Client: The target is an RNA polymerase sigma-70 domain-containing protein from Bacillota: MDKKDFLKALEEMLSIAKTNGNQITKEELLDYFSDIPMNEEAKKLLFDTYEEAGIRIIGYEKEKTGEKKEEREAEEQKESEVLAFYEKEVEGLDLPDEDSQKQLLKEWLEGQGSQEQIIECLLPAVMEIARRHKGEGVLYADLIQEGNIGLLEAVGTYEGKDEEEFLKYAARAVEEAMLNSIAAQKGSDSIGEQMAMKANRLDEASSHLAKELGREPKAEELAEYLSMTIEEVKDIMKISLDAISVMETDITLKES

The starting minibinder is: MSEREREFFEDLLWYLYLQYERQVERARENGASEDLIQFMFVFFMRRLFRILGAKEEAEEASQ

Predicted starting complex, target first:
Amino acid sequence: MDKKDFLKALEEMLSIAKTNGNQITKEELLDYFSDIPMNEEAKKLLFDTYEEAGIRIIGYEKEKTGEKKEEREAEEQKESEVLAFYEKEVEGLDLPDEDSQKQLLKEWLEGQGSQEQIIECLLPAVMEIARRHKGEGVLYADLIQEGNIGLLEAVGTYEGKDEEEFLKYAARAVEEAMLNSIAAQKGSDSIGEQMAMKANRLDEASSHLAKELGREPKAEELAEYLSMTIEEVKDIMKISLDAISVMETDITLKES
Amino acid sequence: MSEREREFFEDLLWYLYLQYERQVERARENGASEDLIQFMFVFFMRRLFRILGAKEEAEEASQ
Repeated sequence: MDKKDFLKALEEMLSIAKTNGNQITKEELLDYFSDIPMNEEAKKLLFDTYEEAGIRIIGYEKEKTGEKKEEREAEEQKESEVLAFYEKEVEGLDLPDEDSQKQLLKEWLEGQGSQEQIIECLLPAVMEIARRHKGEGVLYADLIQEGNIGLLEAVGTYEGKDEEEFLKYAARAVEEAMLNSIAAQKGSDSIGEQMAMKANRLDEASSHLAKELGREPKAEELAEYLSMTIEEVKDIMKISLDAISVMETDITLKES
Repeated sequence: MSEREREFFEDLLWYLYLQYERQVERARENGASEDLIQFMFVFFMRRLFRILGAKEEAEEASQ
């Protein structure tokens, strides 16, 4: 199956439900996937997946036990087993050594070679970054997927020609995608919570750059590091000072 | 939605499928149970729908 055939099959799968007003019978869905054997638990998870996506499964009665601890733990156990095979896949890749990877990256930045090779070389890095965010409210498997999305975005948007700068750019895009997913999982659609996460990124960048520079970084240096505008960085810093001011009068004493 | 944005989501969906297919192949080689292979398919479908949901949100934001 090539990319065109896959995208066509995906569109055909989605159209079955759409022609019936975003619904499909349990039997029709199982018949569509008749080549894929599924036990009762896998079928239930598939039906739940469709319903979470807004597609009603006719003839399926979802038990109001989706909040049961036992079902959640069983799903997490199966996902952990799937991840073990994913980790083995990544370990089994015949990846070039570090110097050869840098050469491949240079060639790709000059317009030669394959985007897919660059992505494969960076899969271990995505997993490493995801490991650092385990336990923050998003499953490790979901962090890896969000990180892979961030990697694809970095590969598609980077316009420089320096491989070391690209690697930093990609790592930041990967980690930002994971942090956004963590915020979304916490139900943090509020502007205040999004600004708090940006403030945390600013703090971390400031500490990192301070160690490299031997001094506190300027707003311009933070903006470049974070891929933000200087004005956005200053706005985040101002909001932090305003929060301190609301707590107390100390900021008024420091007014220039 | 721009053609670049559409290509981005199409590449994500295709890459997810390629990863899933390799995972299933490796799982069978390493003696994974059929139960586990079945859950790998369901988790692949879950990830597909997550990307499709993000695509729909991007289309709505472009209006």

Consultant: Every structure and change in binding discussed here is predicted rather than measured.

Client: The first trial gives the binder phenylalanine in place of Tyr15, tryptophan in place of Leu36, methionine in place of Leu48 and phenylalanine in place of Leu52. What happens?

Consultant: Computed binding holds level, so the start remains the running best. The binder shifts, and its residue 15 leaves the target's Leu152 for Ile119, Glu120 and Leu123. The other swaps largely keep their neighbours.

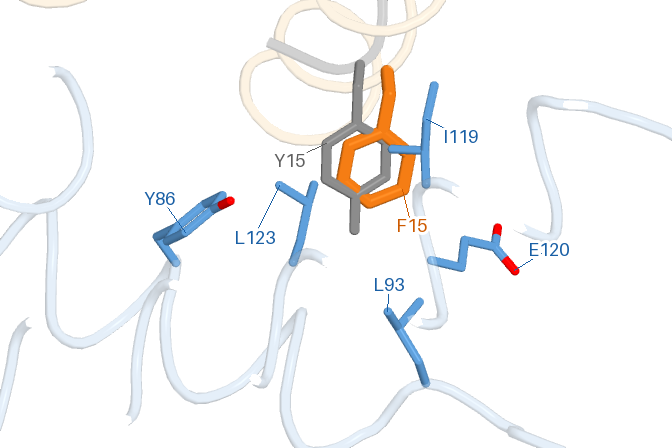
Phenylalanine in place of Tyr15 near target Ile119, Glu120 and Leu123, with the old binder overlaid on the new pose (old side chain gray, new orange, target blue). Here and below, any dashes link polar atoms that lie close in one sampled model; some don't hold up in repeat predictions, and the text doesn't count them.

Client: What about alanine in place of Phe8, asparagine in place of Asp11, glycine in place of Leu12 and isoleucine in place of Leu36?

Consultant: Predicted affinity is about unchanged, and nothing carries forward. Asn11 trades a salt bridge to the target's Lys3 for a hydrogen bond. Positions 8 and 12 lose most of their packing, suggesting their bulk is dispensable.

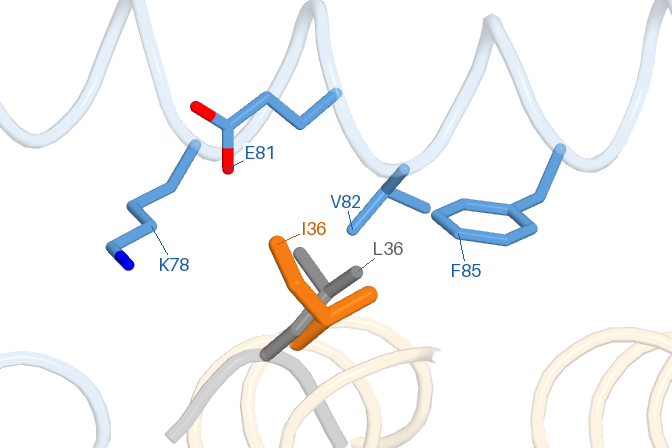
Isoleucine in place of Leu36, near target Glu81, Val82 and Phe85.

Client: And leucine in place of Glu5, alanine in place of Phe8 and glutamine in place of Arg47?

Consultant: Computed binding goes up, making this the running best. Leu5 packs on the target's Gly156, where glutamate had no steady contact. Ala8 meets target Leu152, and Gln47 stays on target Gln145. The pose shifts, and binder Arg4 gains hydrogen bonds with target Gln115, Val155 and Tyr158, which may contribute.

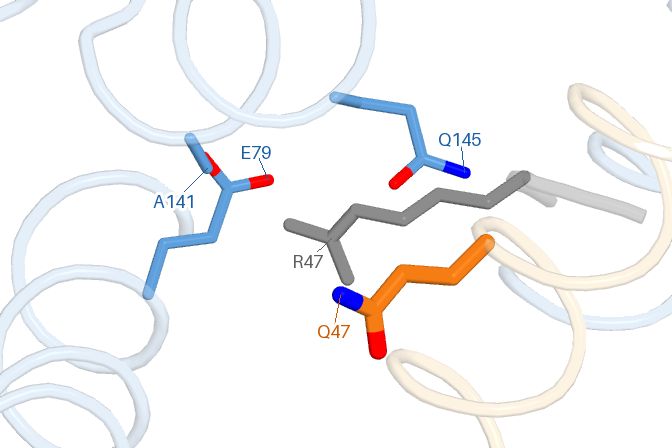
Glutamine in place of Arg47, near target Ala141 and Gln145.

Client: Glutamate in place of Leu5, Asp35 and Leu36, with isoleucine in place of Ala8?

Consultant: Predicted affinity falls sharply. Positions 5 and 36 lose contact, Glu35 sits near the target's like-charged Glu41, and binder Arg4 loses those hydrogen bonds. Charge probably substitutes poorly for the leucines.

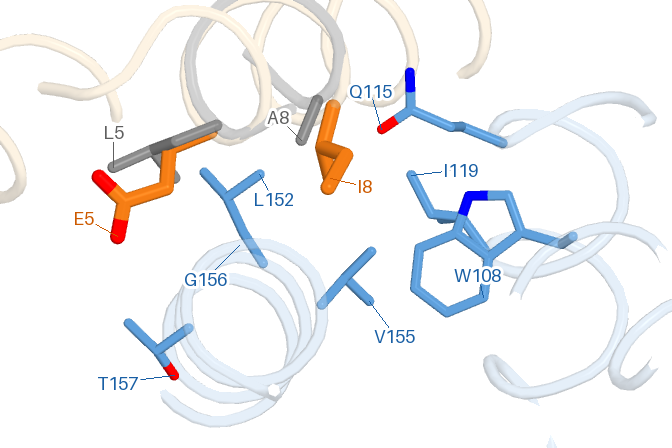
Isoleucine in place of Ala8 and glutamate in place of Leu5, near target Leu152 and Gly156.

Client: Methionine in place of Leu5 and Ile51, phenylalanine in place of Leu16 and tyrosine in place of Phe43?

Consultant: That scores below the running best. Phe16 reaches the target's Asn148, but Met51 loosens from target Gln145, and residue 43 loses target Leu83 and Ala141. Tyrosine's hydroxyl may fit poorly against those nonpolar residues.

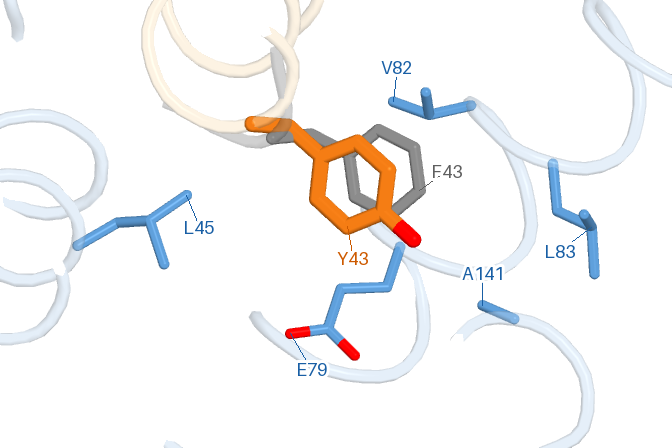
Tyrosine in place of Phe43, near target Val82, Leu83 and Ala141.

Client: Methionine in place of Leu13, phenylalanine in place of Leu48, isoleucine in place of Phe49 and glutamine in place of Leu52?

Consultant: This is predicted to bind much worse. Ile49 misses the target's Met13 and Ala53, which the ring reached, and polar Gln52 lies against target Leu10 and Leu14. That greasy patch seems to want large nonpolar partners.

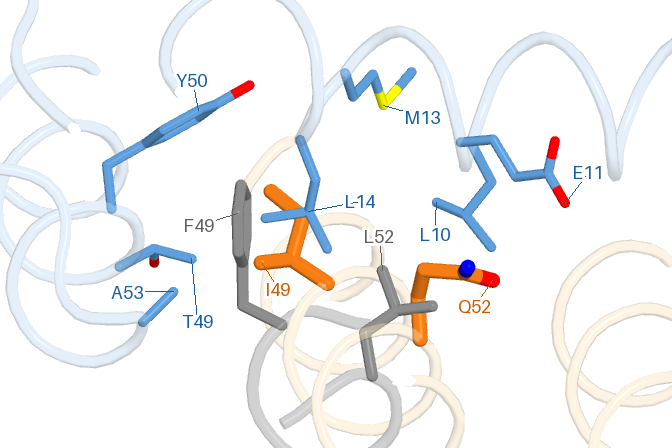
Isoleucine in place of Phe49 and glutamine in place of Leu52, near target Met13, Leu14 and Tyr50.

Client: Isoleucine in place of Leu12, with tyrosine in place of Leu48 and Arg50?

Consultant: Computed binding goes down. Tyr48 covers more of the target's leucine patch, but Ile12 loses target Asn148, and Tyr50 reduces a salt bridge with target Glu146 to a hydrogen bond. The missing charge may matter.

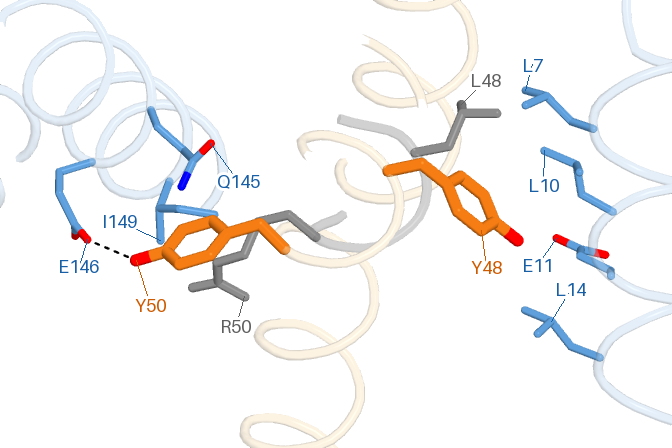
Tyrosine in place of Arg50 and Leu48, near target Leu10, Glu146 and Ile149.

Client: Methionine in place of Ala8 and Ala27, isoleucine in place of Tyr17 and tyrosine in place of Arg26?

Consultant: It scores far below the running best. Ile17 abandons the target's Met1 and Phe6, and Tyr26 forfeits a salt bridge to target Glu89. Binder Arg4 again loses its hydrogen bonds, perhaps displaced by bulk at position 8.

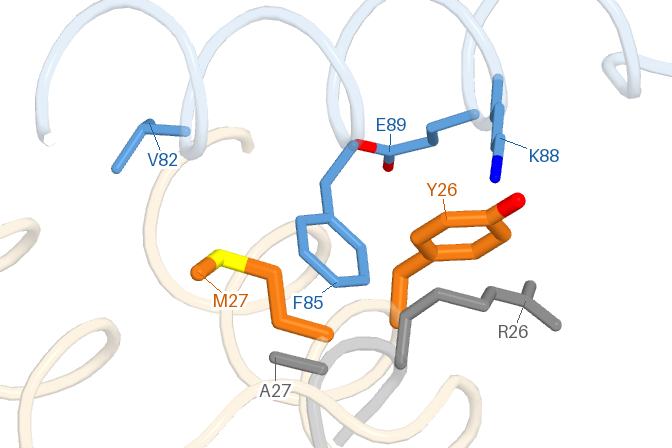
Tyrosine in place of Arg26 and methionine in place of Ala27, near target Phe85 and Glu89.

Client: Asparagine in place of Asp11, methionine in place of Gln23, isoleucine in place of Val42 and lysine in place of Arg50?

Consultant: Predicted affinity rises, and this becomes the running best. Neutral Asn11 hydrogen-bonds to the target's Lys3 and Gln115 without aspartate's likely repulsion from target Glu116. Met23 adds packing on target Val82 and Glu89, Ile42 reaches target Leu46, and Lys50 preserves the salt bridge. No swap can take sole credit.

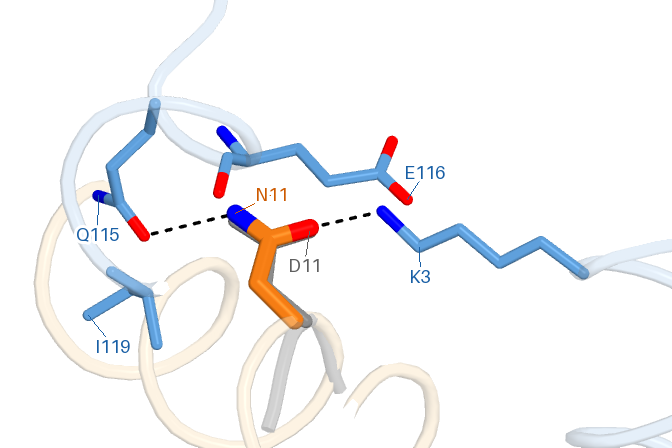
Asparagine in place of Asp11, near target Lys3, Gln115 and Glu116.

Client: Leucine in place of Asn11, alanine in place of Leu12, valine in place of Leu36 and phenylalanine in place of Arg46?

Consultant: The design is predicted to bind worse. Leu11 cannot make asparagine's hydrogen bonds, Phe46 gives up a salt bridge to the target's Glu75, and the smaller Ala12 and Val36 pack less. The polar losses plausibly contribute.

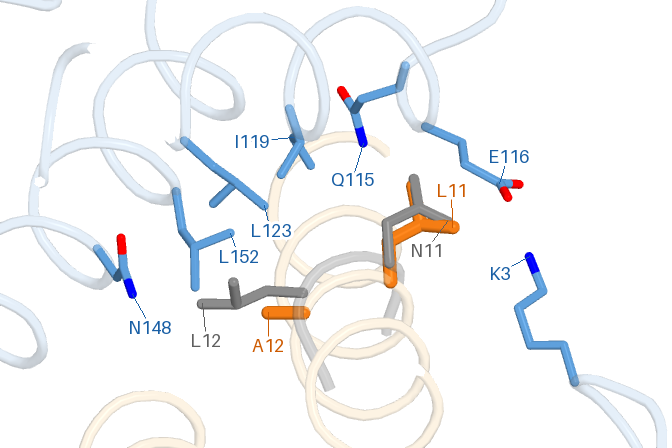
Leucine in place of Asn11 and alanine in place of Leu12, near target Lys3, Gln115 and Leu152.

Client: Histidine in place of Asn30, serine in place of Gln38, tyrosine in place of Phe39 and isoleucine in place of Phe44?

Consultant: Down goes computed binding. Ser38, perhaps too short, bonds to the backbone of the target's Pro37 but loses glutamine's links to target Asn39. Ile44 lets go of target Phe6, His30 finds no steady partner, and Tyr39 exchanges some neighbours.

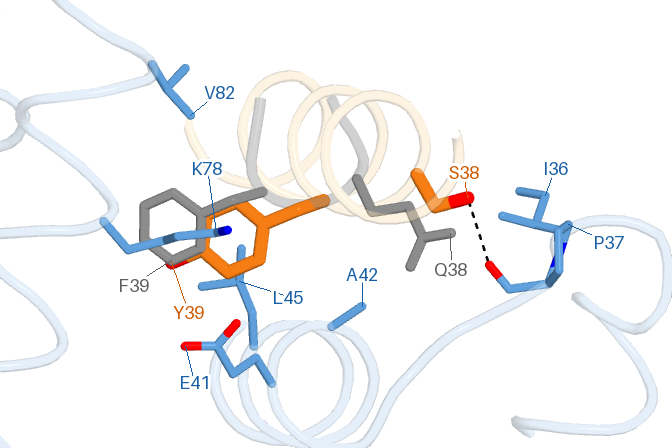
Tyrosine in place of Phe39 and serine in place of Gln38, near target Pro37, Leu45 and Lys78.

Client: Phenylalanine in place of Arg4, valine in place of Leu12 and glycine in place of Ala54?

Consultant: Predicted affinity falls a long way. Phe4 rests on the target's Gly156, without arginine's hydrogen bonds to target Gln115 and Tyr158, so an anchor is probably lost. Val12 packs less, and Gly54 leaves target Ile149.

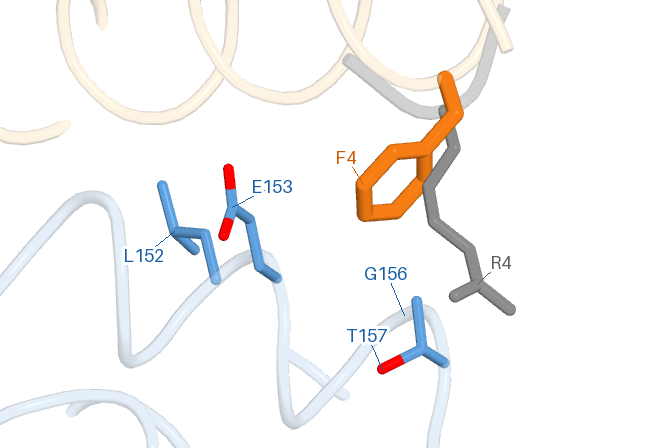
Phenylalanine in place of Arg4 near target Gly156, with the old binder overlaid on the new pose.

Client: Glycine in place of Leu12, lysine in place of Leu18, and glutamate in place of Asn30 and Asp35?

Consultant: This scores above the running best and replaces it. Positions 18 and 30 had little or no contact; now Lys18 forms a salt bridge with the target's Glu116, and Glu30 with target Lys88. Glu35 pairs with target Lys78, although target Glu41 stays close. These pairings may outweigh the packing Gly12 surrenders.

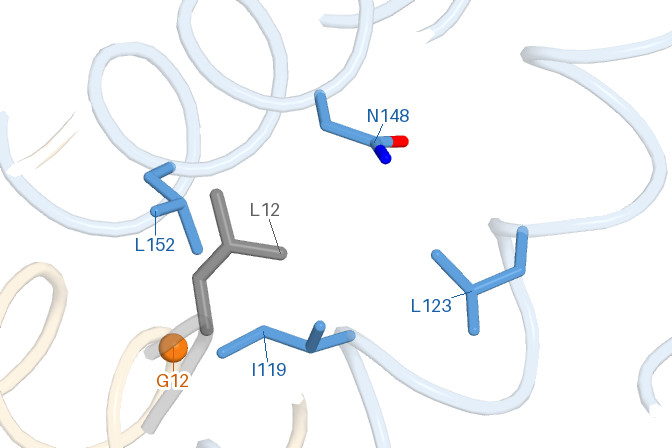
Glycine in place of Leu12, near target Ile119 and Leu152.

Client: Phenylalanine in place of Ala8, leucine in place of Gly12, glutamine in place of Met23 and arginine in place of Lys50?

Consultant: Computed binding goes down, even though Phe8 and Leu12 pack more widely, including on the target's Ile119 and Leu152. Gln23 loses target Glu89, and Arg50 keeps the salt bridge. The contacts don't clearly explain the drop.

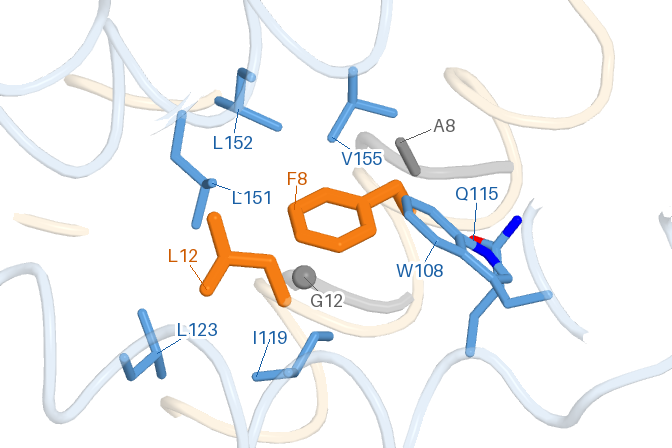
Phenylalanine in place of Ala8 and leucine in place of Gly12, near target Trp108, Ile119 and Leu152.

Client: Valine in place of Arg22, asparagine in place of Glu30, valine in place of Ile51 and proline in place of Leu52?

Consultant: That is predicted to bind worse. Salt bridges to the target's Glu89 and Lys88 disappear, as does packing by residues 51 and 52 on target Leu152 and Leu14. Proline may also disturb the binder's second helix.

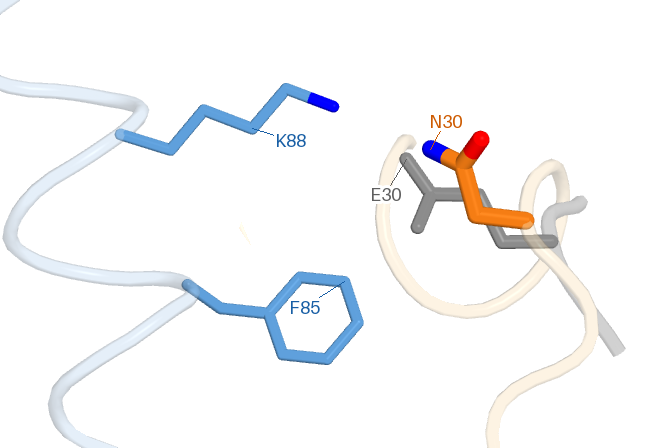
Asparagine in place of Glu30, near target Phe85 and Lys88.

Client: Which design is best overall?

Consultant: The one from trial thirteen, which also carries the swaps from trials three and nine, is predicted to bind far better than the start: MSERLREAFENGLWYLYKQYERMVERAREEGASEELIQFMFIFFMRQLFKILGAKEEAEEASQ

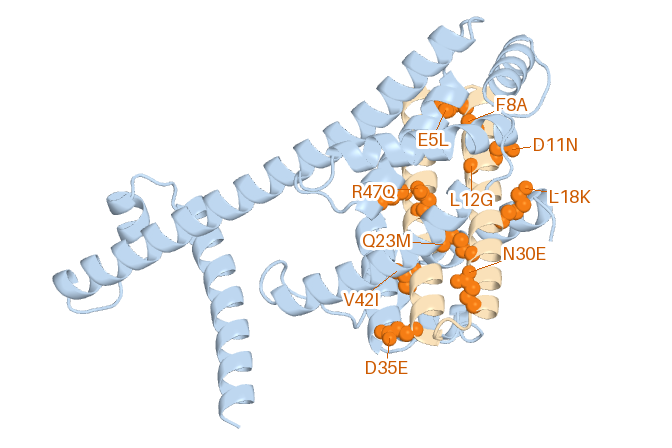
The final complex, with the target pale blue, the binder pale orange and side chains that differ from the start as orange spheres.

Client: What does this target want from a binder?

Consultant: The predictions favor a nonpolar core on the second helix: binder Phe41, Ile42, Met45, Phe49 and Leu52 against the target's Met13, Leu14, Phe33 and Leu46. Binder Met23, Leu36 and Phe43 cover the patch around target Val82 and Phe85, while aromatic Trp14 and Tyr17 cover target Phe6.

Around these, they favor hydrogen bonding from binder Arg4, Asn11, Gln38 and Gln47, leucine at 5, positive charges at 18, 22, 46 and 50 facing target glutamates, and glutamate at 30 facing a target lysine.

They disfavor bulk at binder position 8, charge at 5 or 36, shrinking Phe49, glutamine or proline at 52, and trading polar anchors for nonpolar packing. Because the swaps come in groups, each single-position preference remains an inference.